Nanobody design against ribosomal protein uS17

The target is small ribosomal subunit protein uS17 from Planctomycetota.

Target sequence: MRKRVTGIVTSAKADKSLRVEIERRYRHAKYGKIVSGRTVCHVHDENNEAKENDIVEIVECRPLSKTKRWNLIRVVKQAIHD

Starting nanobody, numbered sequentially rather than by an antibody scheme: QWQLVESGGGLVQAGGSLRLSCTASGFTFSDYNFGWYRQTAGNEREWVAFILPLGFTRYADSVKGRFTISRDNAKNTVYLQMNSLKPEDTAVYYCAALSGSSSRRRDYWGQGTPVTVSS

A model of the two together, with the target as the first chain:
Amino acid sequence: MRKRVTGIVTSAKADKSLRVEIERRYRHAKYGKIVSGRTVCHVHDENNEAKENDIVEIVECRPLSKTKRWNLIRVVKQAIHD
Amino acid sequence: QWQLVESGGGLVQAGGSLRLSCTASGFTFSDYNFGWYRQTAGNEREWVAFILPLGFTRYADSVKGRFTISRDNAKNTVYLQMNSLKPEDTAVYYCAALSGSSSRRRDYWGQGTPVTVSS
């Protein structure tokens, strides 16, 4: 099953593409402890559904380009107009 | 079973501050995204702020720099600190719990807490 995560759209300027920031947990190299961080995901949005500040669900996919490894599943919650 | 209970609304003069609280029960608080929305009569709900489970925040342009969303996982509570309030901020404020879980898509909404900012 492909990895699904939730994040916030930080840019939707490019056609059919989103910049989404997700939160992630990872094991801290020095402490071995689980800590949090942020990762930028470049997301394909075929229908230009998502707008800046939307909460979205995305899924990992085969590379669509050099940087796009994710597809948009759905807009979880719109920030503006709803 | 599940509850979101908002509090802290009221009447305040322009330039003043209020702190809204939203206490959750009946679900795993730490896994949820939370948002604050507001609504004036005859209009659709307007998004105010989001906070993700680990603390990442985003704000509407109209409140950026004046409002701060935060969460306290130990108290199962989300806050909205509203500073430098303007009459335009008058609305009913709603807390929302927004699932990011792949298995469930249920959102939860509070009852709303009215805020009135007088000039």
């Amino acid at each position: 099953m492909r990895k699904r995560v939730t994040g916030i759209v930080t840019s939707a300027k490019a056609d059919k593409s989103l910049r989404v920031e997700i939160e992630r947990r990872y094991r801290h190299a020095k402490y071995g402890k689980i800590v949090s961080g942020r990762t930028v995901c470049h997301v394909h949005d075929e229908n230009n559904e998502a707008k800046e500040n939307d909460i979205v669900e995305i899924v990992e996919c085969r590379p669509l380009s050099k940087t796009k490894r994710w597809n948009l599943i759905r807009v979880v919650k719109q920030a503006i107009h709803d | 079973q599940w509850q979101l209970v908002e509090s802290g609304g009221g009447l305040v003069q322009a330039g003043g501050s209020l702190r809204l609280s939203c206490t959750a029960s009946g679900f795993t608080f730490s896994d949820y995204n939370f948002g604050w929305y507001r609504q004036t009569a005859g209009n659709e709900r307007e998004w105010v702020a989001f906070i993700l489970p680990l603390g990442f925040t985003r704000y509407a342009d109209s409140v950026k720099g004046r409002f701060t969303i935060s969460r306290d996982n130990a108290k199962n509570t989300v806050y909205l600190q509203m500073n430098s309030l303007k009459p335009e901020d008058t609305a009913v404020y709603y807390c929302a719990a927004l699932s990011g879980s792949s298995s469930r898509r249920r959102d939860y909404w509070g009852q709303g807490t009215p805020v009135t900012v007088s000039s």

All structures and binding effects here are computed by a structure prediction model, not measured.

What does Phe50Met/Pro53Lys/Phe56Arg do to the starting design? In the binder's CDR2, Phe50 rests on target Ile55, Lys77 and Ala79, Pro53 grazes target Glu23, and Phe56 covers target Ile8, Glu21, Glu23 and Arg38. Predicted binding is sharply reduced, and no reliable pose emerges. Losing two aromatic rings may remove essential packing, though the three mutations cannot be judged separately.

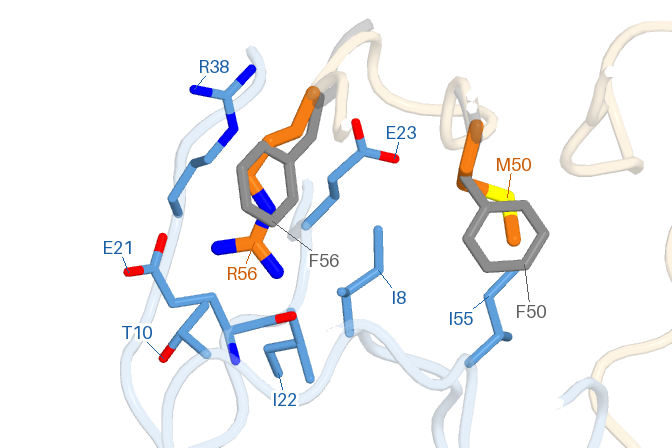
Phe56Arg and Phe50Met overlaid on the earlier pose near target Ile8, Glu23 and Ile55, with old side chains gray, new ones orange and target residues blue. Here and below, any dashes link polar atoms that lie close in one sampled model; some don't hold up in repeat predictions, and the text doesn't count them.

How does Phe56Glu/Leu98Trp fare? It replaces the ring over target Ile8 and enlarges a CDR3 leucine that touches target Lys77. This design ranks far below the start and cannot be placed with confidence. A glutamate near target Glu21 and Glu23 could be repelled, and the tryptophan may also be too bulky.

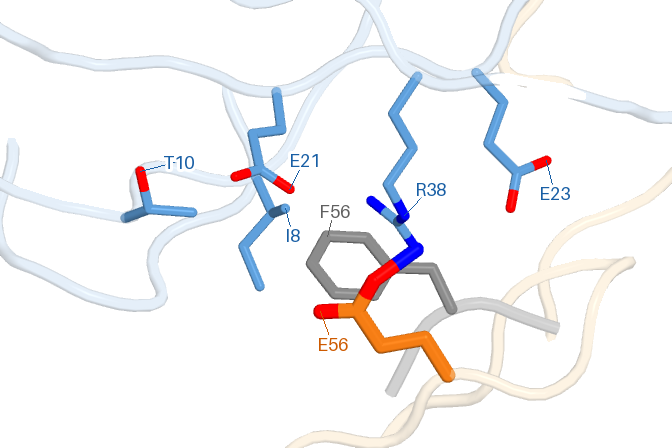
Phe56Glu beside target Ile8, Glu21, Glu23 and Arg38.

What happens with Arg58Leu alone? In CDR2, Arg58 forms a salt bridge with target Glu52, hydrogen-bonds to target Asn53 and lies against target Ile8 and Thr10. The mutation is predicted to weaken binding, and the pose becomes uncertain. Leucine can supply neither polar interaction, which probably explains the loss.

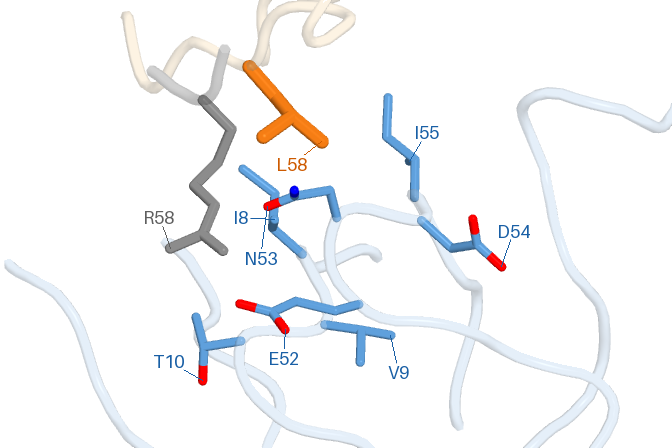
Arg58Leu beside target Ile8, Thr10, Glu52 and Asn53.

Does Pro53Asp/Gly100Asn help or hurt? Pro53 only brushes target Glu23, as CDR3's Gly100 does target Thr6 and Glu57. The pair is expected to hurt, so the start remains the current lead. There is no trustworthy pose to inspect, but an acid near target Glu23 or an altered loop shape could be responsible.

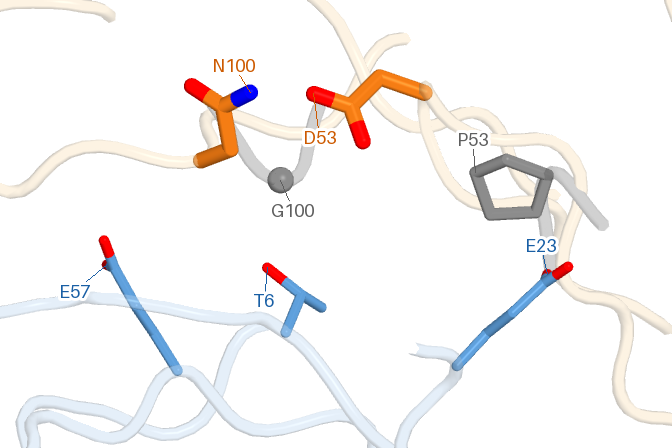
Gly100Asn and Pro53Asp with target Thr6, Glu23 and Glu57.

What follows from Leu98Phe, at the binder position touching target Lys77? Predicted binding is greatly improved, and this design becomes the current lead. Phe98 keeps the lysine contact, while framework Tyr37 gains a hydrogen bond to the backbone of target Gln78. A flat ring may fit better along the lysine's hydrocarbon stem and settle the neighboring framework.

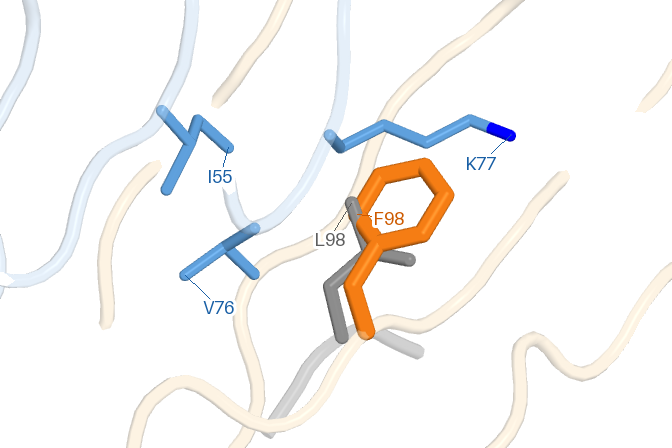
Leu98Phe beside target Ile55, Val76 and Lys77.

How does Arg58Val/Phe98Leu compare? It removes the arginine paired with target Glu52 and undoes the ring on target Lys77. The calculation strongly disfavors it. Val58 touches target Ile8 and Asn53 without the salt bridge or hydrogen bond, and Leu98 merely skims target Ile55 and Val76. Given the earlier single mutations, both changes probably cost something.

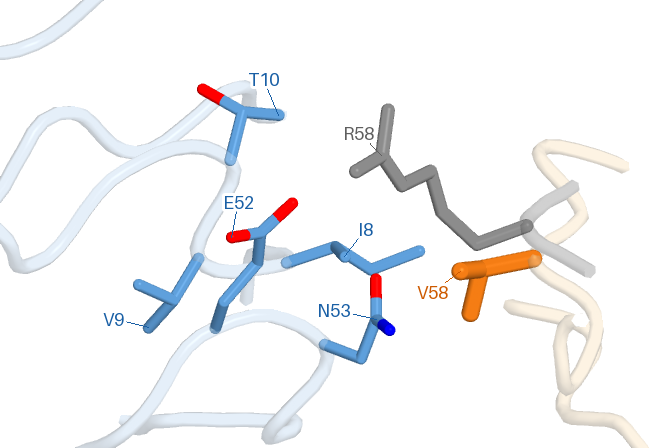
Arg58Val beside target Ile8, Glu52 and Asn53.

What is the effect of Pro53His/Gly100Asp? In the current lead, Pro53 lightly touches target Glu23, and the Gly100 backbone hydrogen-bonds to target Arg74. The design ranks much lower. Asp100 keeps that bond and adds one to target Thr6, but His53 finds no lasting partner, and binder Leu52 and Leu54 lose, respectively, packing and a backbone bond with target Glu23. Disturbing CDR2 seems to outweigh the added bond.

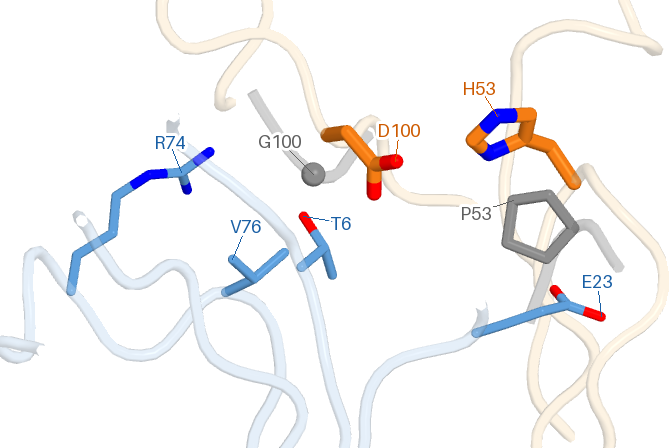
Gly100Asp and Pro53His with target Thr6, Glu23 and Arg74.

Where does Phe56Leu/Ser99Pro/Ser101Leu rank? Phe56 covers the patch around target Ile8 and Glu23, while both CDR3 serines graze target Arg74, and Ser99 also target Val76. It ranks higher, and all three mutations are carried forward. Leu56 retains the ring's contacts and adds target Ile22, Pro99 stays peripheral, and Leu101 reaches target Arg4, Val5, Thr6 and Glu57. That extra packing across the target's strands is a plausible cause, although no mutation is isolated.

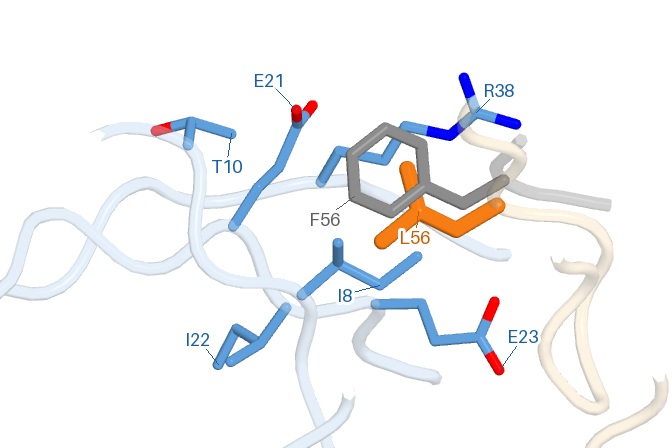
Phe56Leu among target Ile8, Glu21, Ile22, Glu23 and Arg38.

What about Phe50Leu, where the binder's ring meets target Ile55, Lys77 and Ala79? Predicted binding falls steeply. Leu50 touches target Ile8 and Ile55 but misses the other two original partners, and binder Tyr37 loses its bond to target Gln78. The larger ring appears necessary to span this patch and hold its neighbors in place.

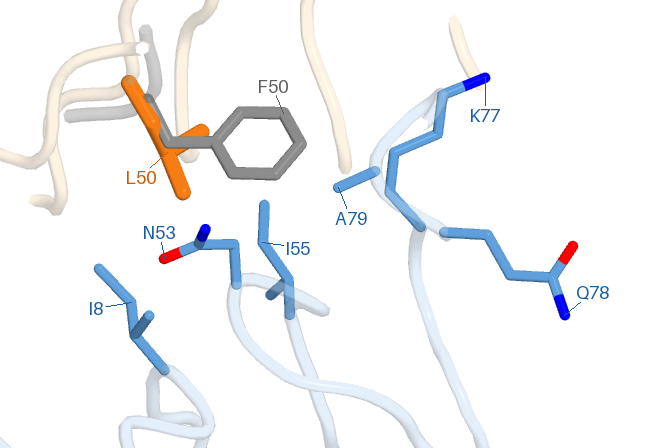
Phe50Leu near target Ile8, Ile55, Lys77 and Ala79.

How does the current lead respond to Leu52Gln/Phe98Tyr/Ser102His? Leu52 sits among target Thr6, Gly7, Ile8, Glu23 and Ile55, Phe98 meets target Lys77, and Ser102 brushes target Glu57. The combination is expected to hurt considerably. The binder shifts: Gln52 keeps only target Ile8 and Glu23, Tyr98 moves to target Thr6 and Val76, and His102 meets target Tyr26. A polar amide may suit the leucine's site poorly, but any of the three could drive the movement.

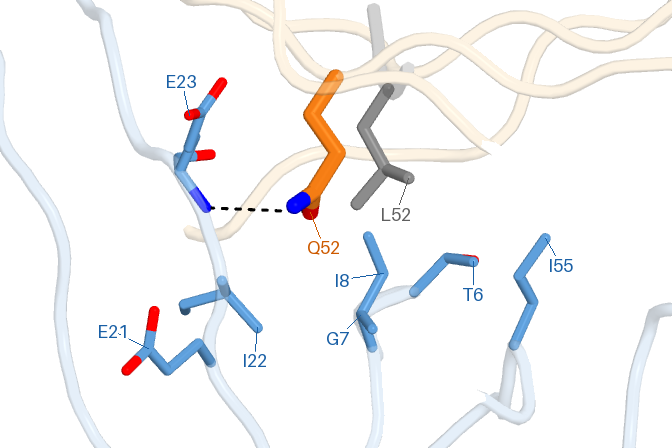
Leu52Gln among target Thr6, Gly7, Ile8, Glu23 and Ile55.

What comes of Leu54Ile/Gly55Arg? Leu54 lies against target Glu23, Arg24, Arg25 and Ser36. Both binder residues bond to target Glu23 through their backbones, and Gly55 also bonds to target Arg38. The design ranks far lower. Ile54 retains only packing with target Glu23, and Arg55 has no stable contact. Branching near the backbone, or the loss of glycine's flexibility, may distort the turn.

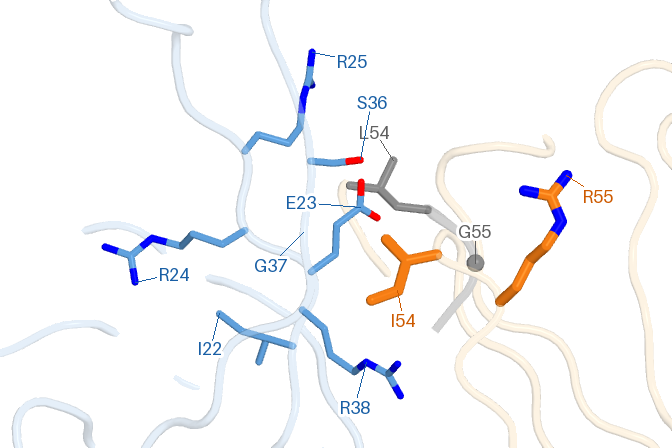
Leu54Ile and Gly55Arg near target Glu23, Arg25, Ser36 and Arg38.

Is Leu54Arg/Leu56Phe/Phe98Leu favored or disfavored? It changes the leucine beside target Arg25 and restores the starting residues over target Ile8 and Lys77. It is heavily disfavored. Arg54 keeps the backbone bond to target Glu23 but brings positive charge close to target Arg25, while Phe56 lacks the contact with target Ile22. Repulsion probably adds to the cost of giving up binder Phe98.

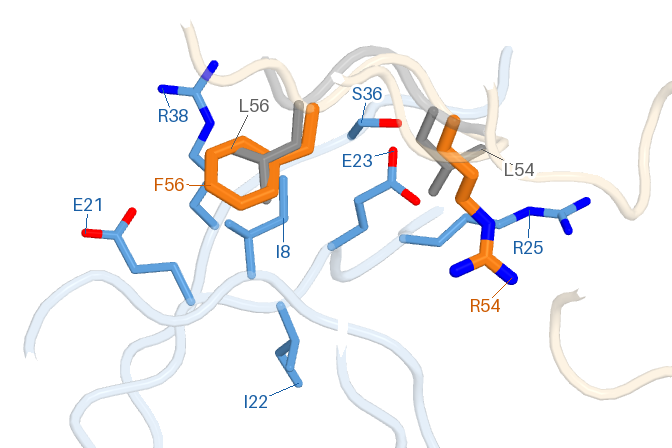
Leu54Arg and Leu56Phe with target Ile8, Glu23, Arg25 and Arg38.

What does Pro53Lys/Leu56Phe/Pro99Ser do? The two prolines make only glancing contact, with target Glu23 and with target Arg74 and Val76, while Leu56 covers the patch that includes target Ile22. Predicted binding is reduced. Lys53 makes a backbone hydrogen bond to target Glu23 but no salt bridge, Ser99 has no steady partner, and binder Leu52 loses target Thr6 and Gly7. The prolines may help by shaping their loops, though the change at binder position 56 clouds that reading.

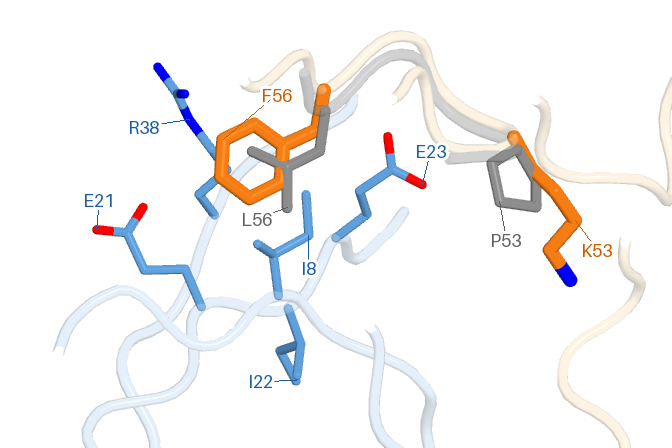
Leu56Phe and Pro53Lys near target Ile8, Ile22 and Glu23.

What results from Arg104Gly/Arg106Glu, which replaces two CDR3 arginines that have no consistent target contact? The pair is predicted to strengthen binding and joins the current lead. Neither new residue settles on the target, although binder Tyr37 gains a hydrogen bond to the backbone of target Ala79. Contacts at the mutated positions do not explain the gain. Less positive charge near a target rich in basic residues, or a different loop shape, might contribute.

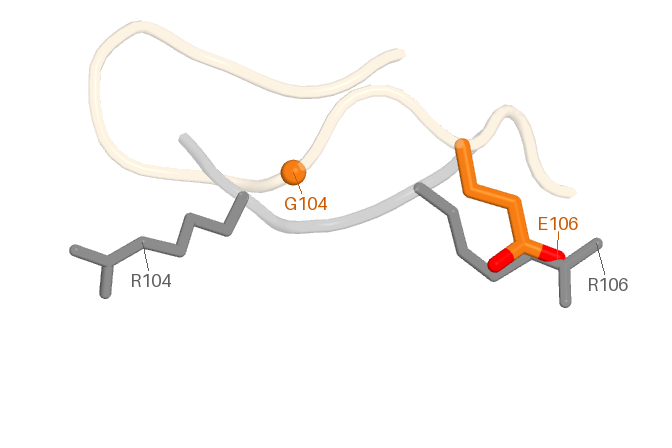
Arg104Gly and Arg106Glu, with no target residue near enough to be drawn.

How does Phe50Trp/Leu52Arg/Arg58Leu turn out? Phe50 and Leu52 both press on target Ile55, and Arg58 pairs with target Glu52. Predicted binding is greatly reduced, with no dependable pose. Arg58Leu was already unfavorable alone, and added bulk and charge over the target's isoleucines may compound it.

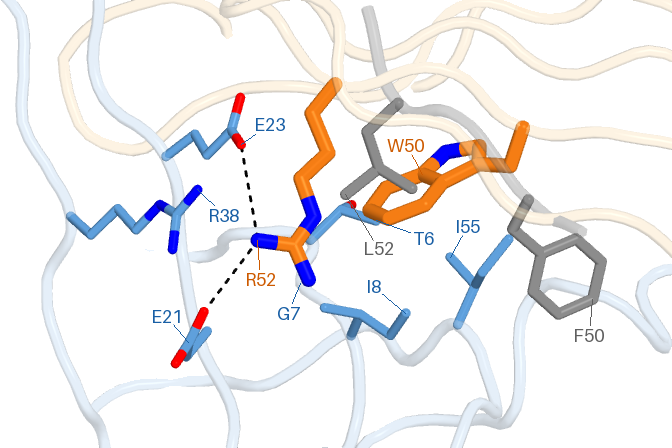
Leu52Arg and Phe50Trp near target Thr6, Ile8, Glu23 and Ile55.

What is expected of Leu52Val/Gly55Ile/Leu56Tyr? Both leucines contact target Ile8, and the Gly55 backbone bonds to target Glu23 and Arg38. This design falls well below the current lead, a large loss, and its placement is unresolved. Shortening one side chain while crowding the turn could spoil the fit of CDR2, but the individual effects are unknown.

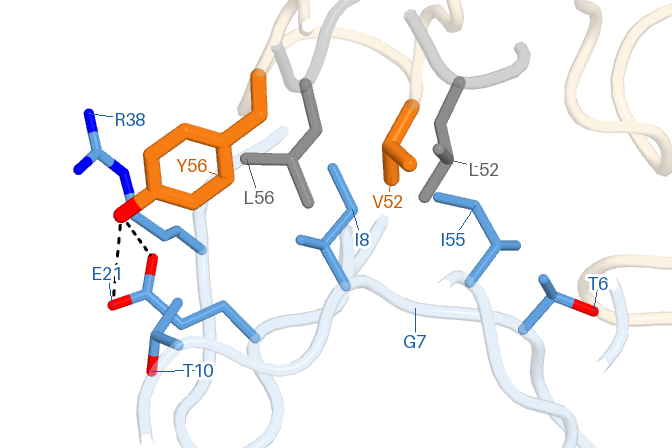
Leu56Tyr and Leu52Val near target Ile8, Glu21, Arg38 and Ile55.

Does Leu54Tyr alone change anything, given that the leucine touches target Glu23, Arg24, Arg25 and Ser36? It is predicted to weaken binding. Tyr54 preserves the backbone bond to target Glu23 but loses target Arg24 and Ser36, and binder Leu101 lets go of target Arg4 and Val5. Leucine's shape seems to fit this site better than a long, rigid ring.

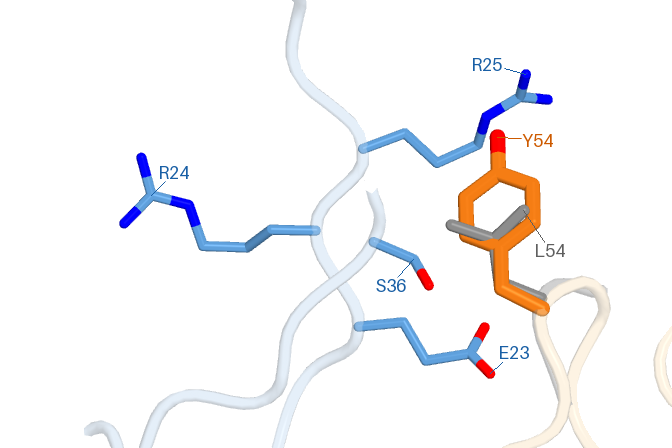
Leu54Tyr beside target Glu23, Arg24, Arg25 and Ser36.

Where does Asn33Tyr/Pro53Asn/Gly55Asn land? In CDR1, Asn33 rests on target Ile55, while Pro53 grazes target Glu23 and Gly55 bonds to target Glu23 and Arg38. It ranks much lower. Tyr33 touches target Thr6 instead, and binder Asn53 lies against target Glu23, but Asn55 keeps only the bond to target Arg38. Binder Leu52 and Leu54 also lose their packing with target Glu23, again suggesting a displaced turn.

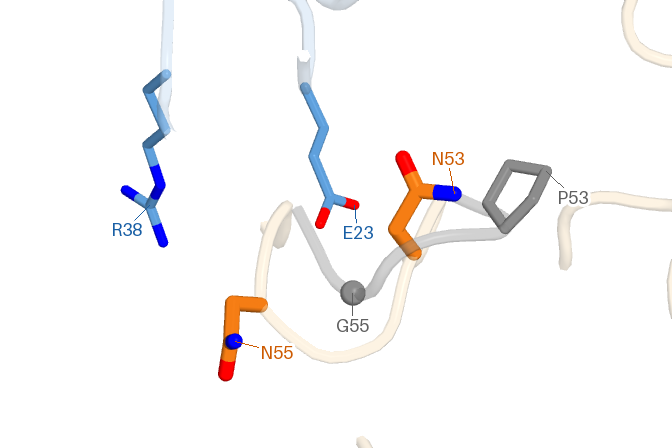
Gly55Asn and Pro53Asn beside target Glu23 and Arg38.

The best design overall carries Phe56Leu/Leu98Phe/Ser99Pro/Ser101Leu/Arg104Gly/Arg106Glu. It ranks far above the start, and its interface is predicted with confidence.

Final sequence: QWQLVESGGGLVQAGGSLRLSCTASGFTFSDYNFGWYRQTAGNEREWVAFILPLGLTRYADSVKGRFTISRDNAKNTVYLQMNSLKPEDTAVYYCAAFPGLSSGREDYWGQGTPVTVSS

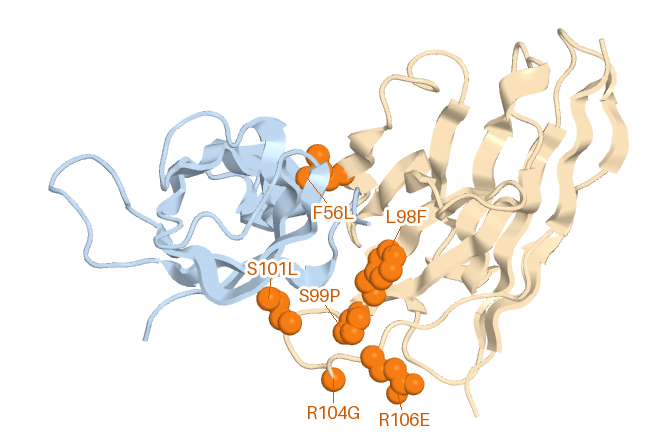
The final complex, with the target pale blue, the binder pale orange and side chains that differ from the start shown as orange spheres.

The predictions favor a binder that covers target Ile8 and Ile55 with nonpolar CDR2 side chains: phenylalanine at 50 and leucines at 52 and 56, though position 56 also accommodates phenylalanine. They favor keeping the binder's Pro53, Leu54 and Gly55 turn, which presents backbone hydrogen bonds to target Glu23 and Arg38, and keeping Arg58 to engage target Glu52 and Asn53.

Around target Lys77, the clearest predicted gain comes from phenylalanine at binder position 98. In the final model, binder Asp107 forms a salt bridge with that lysine, Tyr37 bonds to the backbone of target Gln78 and Ala79, and Trp47 rests on target Asn53 and Ala79, though none of these three was varied. A CDR3 with Pro99, Leu101 and fewer arginines is also favored, on evidence from combined mutations only.

The calculations argue against leucine at binder position 50 or 58 and tyrosine at 54, each unfavorable alone. Less directly, they disfavor charged side chains at 52 through 56 and replacement of Pro53 or Gly55. New contacts elsewhere do not make up for a disturbed CDR2 in any of these designs.